The starting design is an 81-residue helical minibinder, set against a small bacterial CPxCG-related zinc finger protein.

Target sequence: MHRSEAEELEQCASCGAEVAPEDRTFPISDEEVLCFACAVRRGGAFDDPHDRWSAPPDISDLVRTRP

Starting binder: HSPRERRIERYKRALEKIARQIEELVAGKRRLSAFEKFNLNYKFLKFKLIYRHLKKLGGADARERRILRRLRAIARRFLGQ

Structure prediction before any mutation:
Amino acid sequence: MHRSEAEELEQCASCGAEVAPEDRTFPISDEEVLCFACAVRRGGAFDDPHDRWSAPPDISDLVRTRP
Amino acid sequence: HSPRERRIERYKRALEKIARQIEELVAGKRRLSAFEKFNLNYKFLKFKLIYRHLKKLGGADARERRILRRLRAIARRFLGQ
């Protein structure tokens, strides 16, 4: 572990779980993402055949509207 | 191949796939529906996220930079960004 080839990971803005940038995530902004599990729990639906979200997750409590 | 080199290769492939999906989404269109704009924004944010990680690994070369410039132009046109 002292010198590892560990991937640099993102942390889910909701649960803190570490996710790789290429994982199926929902990016909230340029800086924040939701992991797939949190996105689905928040009402997100992913359309596998079309590789797209058919419904967005509810992120109203996560949006940083202040400067 | 090292884990770093494998990550770089994975990120480049992911970026190319997302770029193709964005190009297909907007192909031949003058306007996008609200649903299409939502998905364009999602894909563009995803592209930028992966690009940022690729850049930190030192793997972003001229090709990826050109793709990003093209996608930024698409986002400006259809999303007003």
């Amino acid at each position: 572990m002292h010198r590892s080839e560990a991937e640099e990971l993102e942390q889910c803005a909701s649960c803190g779980a570490e996710v790789a940038p290429e994982d199926r995530t929902f990016p909230i902004s340029d800086e924040e993402v939701l992991c797939f599990a949190c996105a689905v729990r928040r009402g997100g639906a992913f359309d596998d055949p079309h590789d797209r979200w058919s419904a967005p997750p509810d992120i109203s409590d996560l949006v940083r509207t202040r400067p | 191949h090292s884990p770093r080199e494998r990550r770089i290769e994975r990120y480049k492939r992911a970026l190319e796939k997302i770029a193709r999906q964005i190009e297909e989404l907007v192909a031949g269109k003058r306007r996008l529906s609200a649903f299409e704009k939502f998905n364009l924004n999602y894909k563009f944010l995803k592209f930028k996220l992966i690009y940022r990680h690729l850049k930190k690994l030192g793997g972003a070369d001229a090709r990826e930079r050109r793709i990003l410039r093209r996608l930024r132009a698409i986002a400006r046109r259809f999303l007003g960004q």

Binder helix 2 supplies most of the interface. Its F38 and Y42 lie against target F26 and W53, its L45 covers target P27, and its L49, I50 and H53 gather around target P21. Helix 1 adds Y11 beside target P21 and E22. Around these contacts, binder R10, K17, K48 and K56 form salt bridges with target E22, D51, D30 and E8, respectively.

All complexes here are modelled, and every binding outcome is a prediction drawn from them, not a measurement. Each round makes one or more swaps in the baseline, the best binder so far.

## Round 1: L45V

Binder L45 rests against target P27, S29 and D30. Compared with the baseline, L45V produces about equivalent predicted binding and is not kept. Valine still reaches P27 and S29, while binder L49 picks up target D30, which may compensate for the shorter side chain.

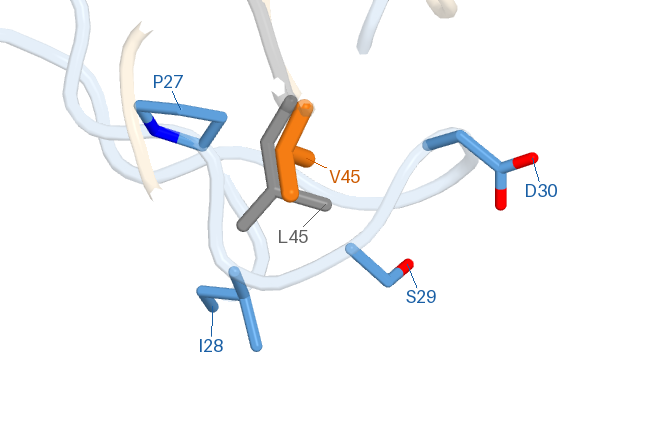
L45V beside target P27, I28, S29 and D30, with the old side chain gray, the new one orange and target residues blue. These views use one predicted model apiece and draw its polar contacts as dashes; the discussion ignores those that don't recur across predictions.

## Round 2: Q21H/F35K/L49F/K56Q

Binder Q21 hydrogen-bonds to target D51, F35 touches target R52 and S54, L49 touches target E10 and P21, and K56 pairs with target E8. The binder carrying these swaps is predicted to underperform the baseline by far, and is dropped. It cannot be placed reliably on the target, so contacts cannot tell us which swap is responsible.

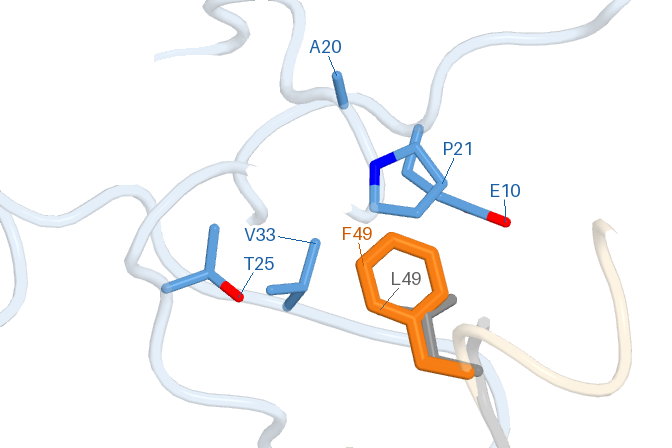
L49F among target E10, A20, P21, T25 and V33.

## Round 3: P3A

Binder P3, early in helix 1, makes no lasting target contact. By the model's reckoning, the P3A variant is about as good a binder as the baseline, which stands. Alanine also stays clear of the target, probably explaining the indifference.

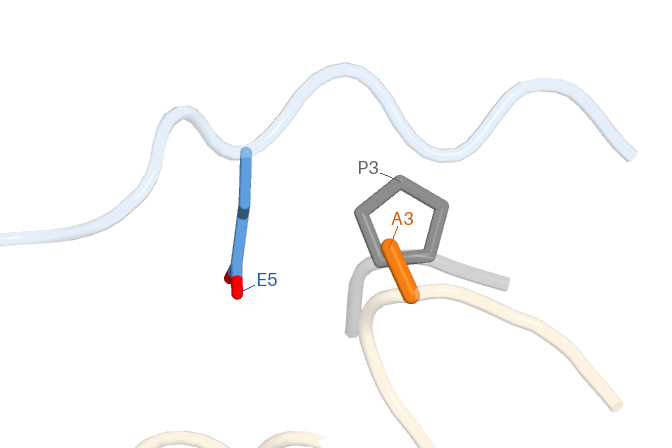
P3A with target E5.

## Round 4: F35D

Binder F35 leans on target R52 and S54. So, F35D versus the baseline: they are predicted to bind about the same, and the baseline stays. Aspartate forms a salt bridge with target R52, plausibly making up for the lost aromatic packing.

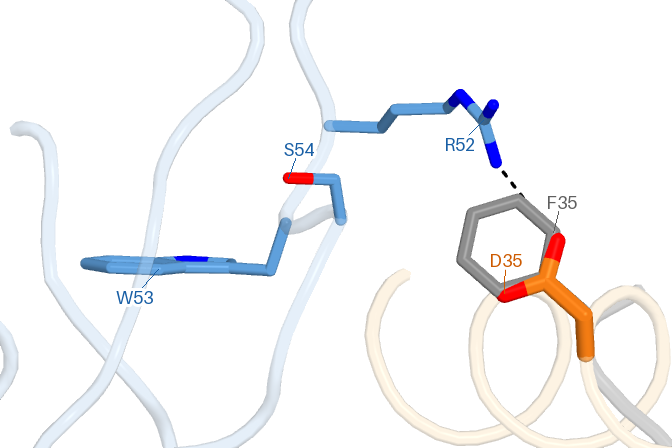
F35D beside target R52, W53 and S54.

## Round 5: F35E/R52G

Binder F35 touches target R52 and S54, while the binder's own R52 hydrogen-bonds to the backbone of target D30. Built from the baseline, this variant is the weaker predicted binder and is set aside. Neither new residue holds a contact, and binder K48 loses its salt bridge to D30. Glycine may also loosen helix 2, but the two swaps cannot be separated.

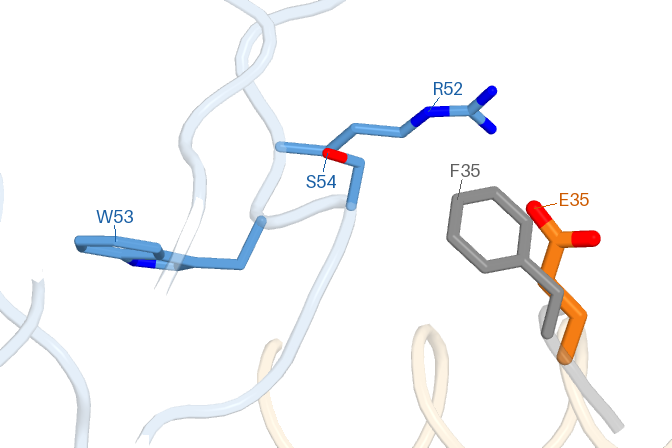
F35E beside target R52, W53 and S54.

## Round 6: Q21R

Binder Q21, on helix 1, hydrogen-bonds to target D51. Compared with the baseline, Q21R produces tighter predicted binding and is carried forward. Arginine takes over the salt bridge to D51 from binder K17, and binder Y42 gains contact with target F46. A long, positive side chain here probably suits the carboxylate better than a neutral amide does.

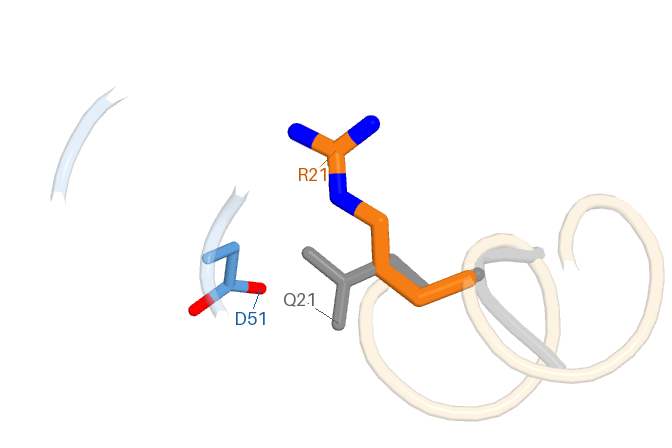
Q21R with target D51.

## Round 7: Y11N

Binder Y11 lies against target P21. Carrying Y11N, the binder falls far below the baseline in predicted binding, so tyrosine stays. Asparagine only grazes target E22, and binder I50 loses its contact with that residue. This lone swap suggests that covering the proline ring matters, and that a small polar group cannot do it.

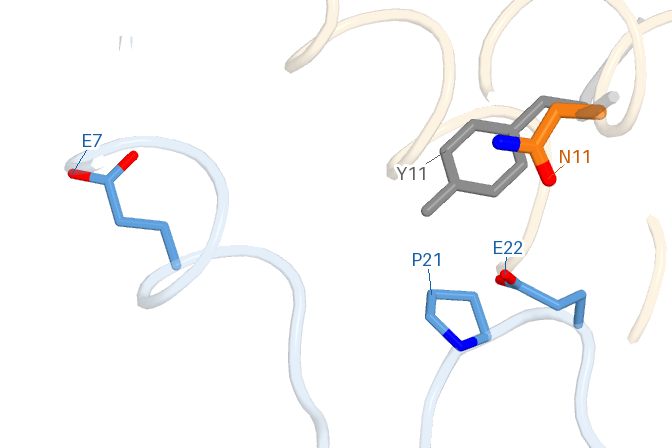
Y11N near target E7, P21 and E22.

## Round 8: A14K/K46L

Binder A14 has no regular partner, while K46 hydrogen-bonds to target T25 and the backbone of target P21 and D23. By the model's reckoning, this variant is a stronger binder than the baseline, and replaces it. L46 now sits against target P27, K14 lies along target E22, and binder Y11 gains a hydrogen bond to E22. Leucine may avoid the cost of burying a charge, while K14 brings one to an acidic patch. Either could account for the gain.

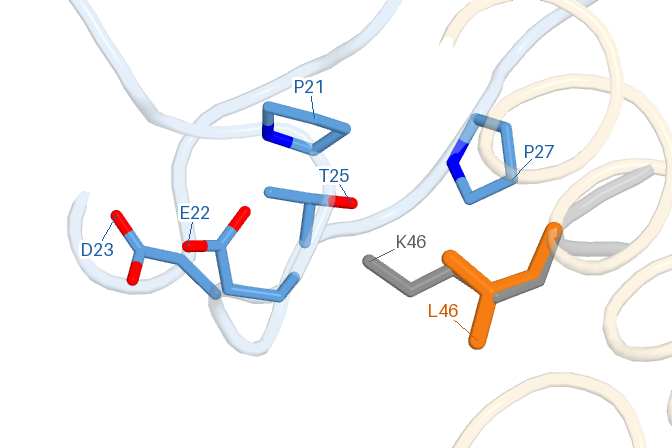
K46L among target P21, E22, D23, T25 and P27.

## Round 9: K29R/F35M/F38V/K55R

In this baseline, binder F35 touches target W53 and S54, and F38 touches target F26, W53 and P56. Neither lysine engages the target. So, the variant versus the baseline: the variant is predicted to bind tighter, and all four swaps are kept.

M35 stretches along target W53, S54, A55 and P56, whereas V38 only brushes P56 and the arginines remain unengaged. Binder N39 gains packing against target W53, and K43 gains a salt bridge to target D51. Replacing two rigid rings may let helix 2 settle better, though no swap is isolated.

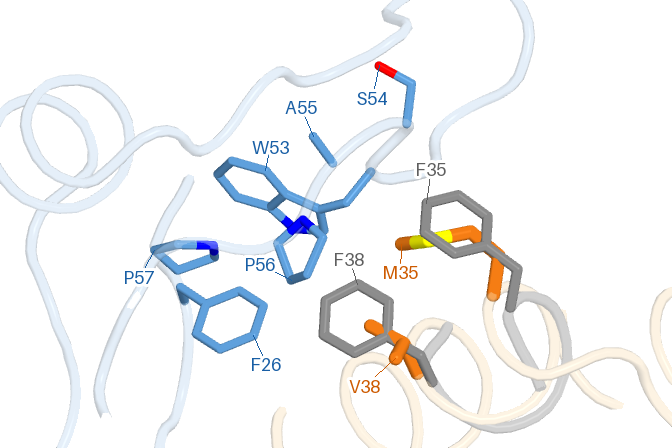
F35M/F38V near target F26, W53, S54, A55, P56 and P57.

## Round 10: M35T/N39Q/H53F/K56R

Binder M35 spans target W53 to P56, and N39 hydrogen-bonds to the backbone of target W53. Binder H53 hydrogen-bonds to target E10, and K56 pairs with target E8. Built from the baseline, this variant is by far the weaker predicted binder and is discarded. No trustworthy placement emerges. Phenylalanine cannot make histidine's hydrogen bond, but that is only one possible cause.

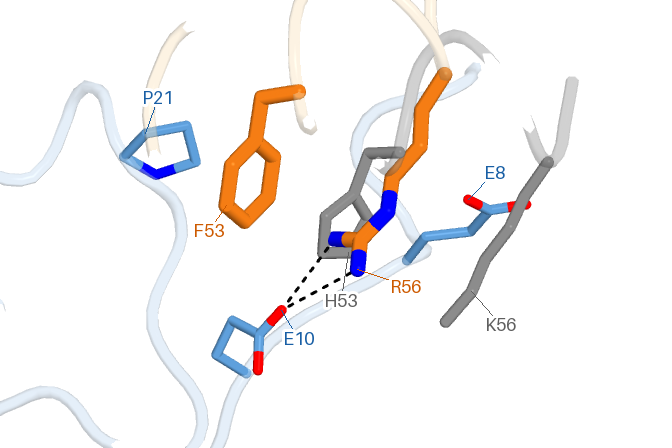
H53F/K56R near target E8, E10 and P21.

## Round 11: E9M/K43Y

Binder E9 is outside the interface, while K43 engages both the carboxylate and the backbone of target D51. Compared with the baseline, E9M/K43Y produces roughly equivalent predicted binding and is not adopted. M9 finds no partner, and Y43 keeps only the backbone hydrogen bond, suggesting that this salt bridge is dispensable.

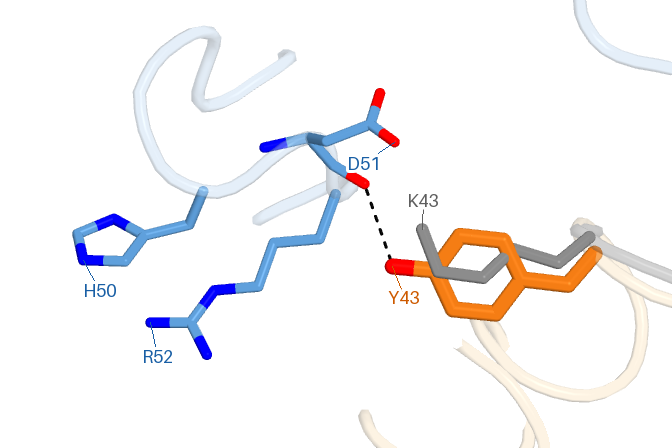
K43Y beside target H50, D51 and R52.

## Round 12: R21Q/M35D/L46K/D61S

Binder R21 pairs with target D51, M35 covers target W53 to P56, and L46 meets target P27. Binder D61, in a loop, has no partner. With these swaps, the binder is predicted to underperform the baseline severely, and is dropped.

Q21 and K46 recover their original hydrogen bonds, but D35 scarcely reaches target R52, and the salt bridges to target D51 vanish. Undoing parts of three earlier gains together probably explains the large loss.

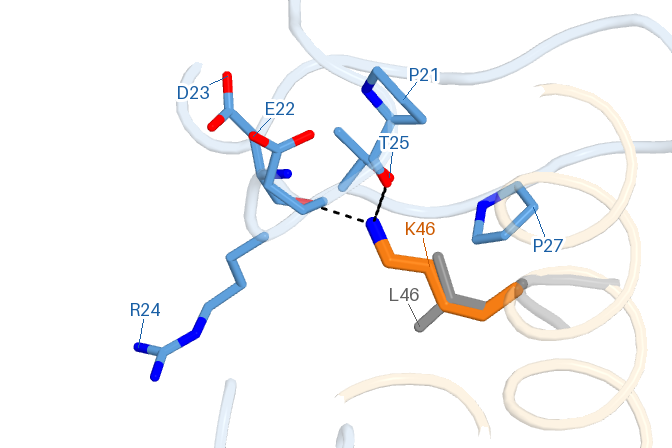
L46K among target P21, E22, D23, R24, T25 and P27.

## Round 13: R21K/L45E/L49Q/R52K

Binder R21 pairs with target D51, L45 covers target P27 and S29, and L49 covers target E10 and P21. Binder R52 holds target E10 and the D30 backbone. By the model's reckoning, the variant is a much weaker binder than the baseline, which stands.

K21 retains the salt bridge, but E45 puts a negative charge near target D30. Q49 turns to the backbone of target S29, K52 shifts to target E31, and binder L46 leaves target P27. Repulsion and lost hydrophobic cover are both plausible contributors.

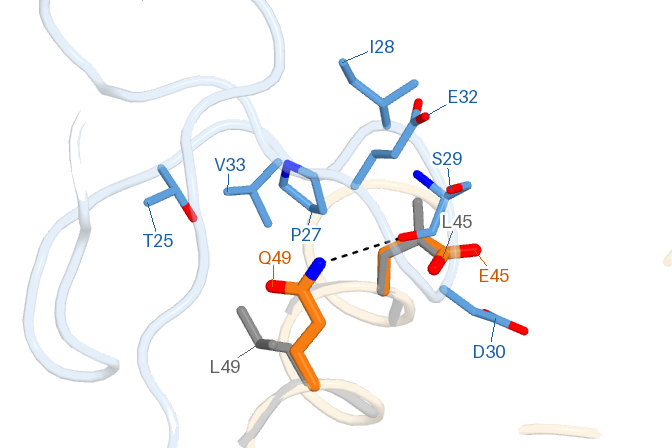
L45E/L49Q near target T25, P27, I28, S29, D30, E32 and V33.

## Round 14: K43Y/I50V/K56R/A60V

Binder K43, I50 and K56 contact target D51, P21 and E8, respectively, while loop residue A60 is free. So, the variant versus the baseline: predicted binding is about the same, and nothing is kept. Y43 retains the backbone bond, V50 and R56 make only glancing contacts, and V60 makes none. A new hydrogen bond from binder H53 to the backbone of target E8 may offset the losses.

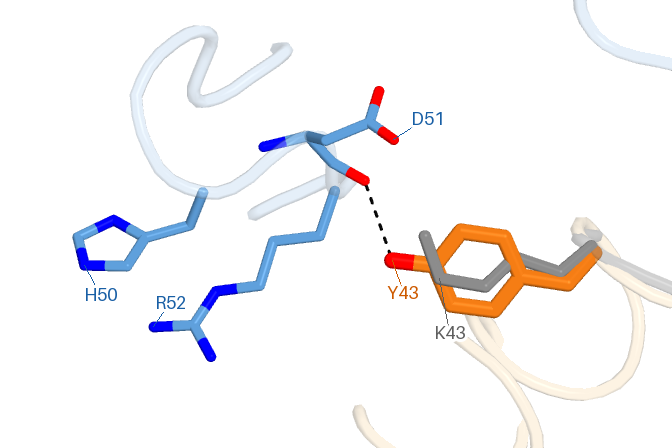
K43Y with target H50, D51 and R52.

## Round 15: F44Y/I67M

Neither binder F44 on helix 2 nor I67 on helix 3 engages the target. Built from the baseline, this variant is predicted to be neither clearly stronger nor weaker, and is not kept. The likely reason is that both replacements also stay outside the interface.

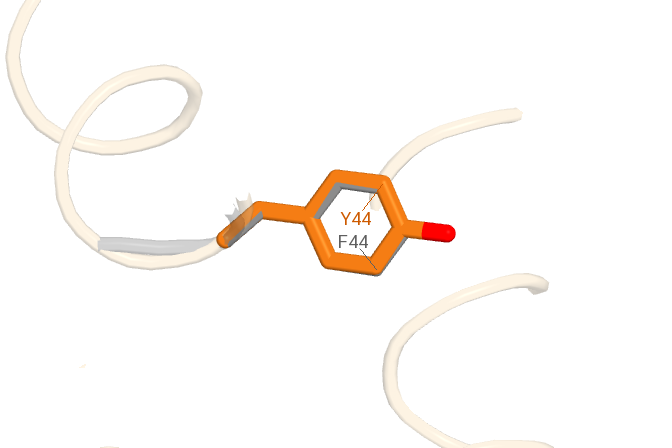
F44Y, with no target residue near enough to draw.

## Round 16: E36D/K43Y/Y51F/K56R

Binder K43 pairs with target D51 and K56 with target E8, while E36 and Y51 lack partners. Compared with the baseline, these swaps produce about equivalent predicted binding and are not adopted. Y43 keeps the backbone bond, R56 keeps the salt bridge, and D36 and F51 stay unengaged. That seems sufficient, even though binder L49 slips off target P21.

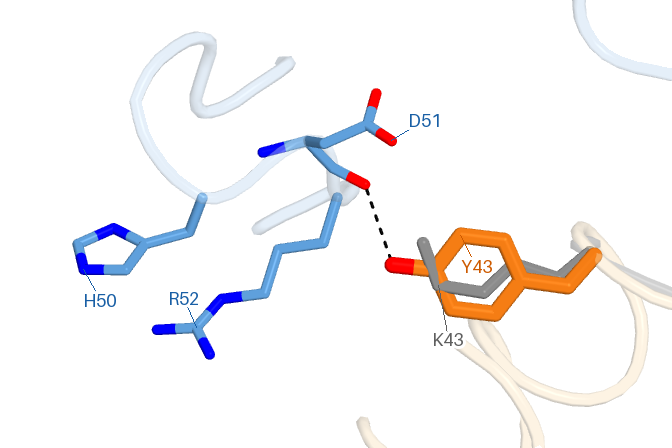
K43Y near target H50, D51 and R52.

## What this target wants

The best design comes from round 9 and carries A14K/Q21R/K29R/F35M/F38V/K46L/K55R. Its interface is confidently modelled, and it is predicted to bind far better than the start.

Final binder: HSPRERRIERYKRKLEKIARRIEELVAGRRRLSAMEKVNLNYKFLLFKLIYRHLRKLGGADARERRILRRLRAIARRFLGQ

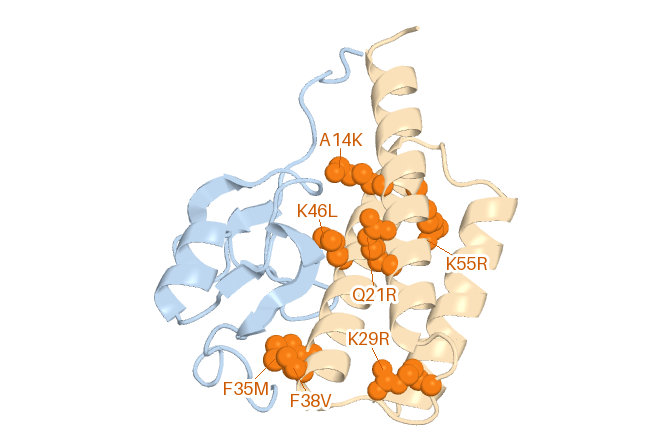
The final complex, with the target pale blue, the binder pale orange and the changed side chains as orange spheres.

The predictions favor hydrophobic cover for the target's prolines and aromatic rings. Binder Y11 on target P21 has the clearest support. Leucines at binder positions 45 and 46 cover target P27, with valine tolerated at 45, and L49 adds to the cover of P21. Binder Y42, never varied, meets target F26, F46 and W53. Methionine at 35 and valine at 38 are favored only as part of a group of swaps.

Around this core, the predictions favor positive or hydrogen-bonding side chains facing the target's acids, most clearly binder R21 at target D51. The best design also sets binder K14 by target E22, K48 by target D30, and R52 and H53 by target E10, while binder positions 43 and 56 tolerate some change.

The predictions argue against a small polar residue at binder position 11. Less certainly, since these swaps came in groups, they disfavor an acid at 45, lysine at 46, glycine at 52, and phenylalanine or glutamine at 49. Swaps confined to positions outside the interface bring no predicted gain.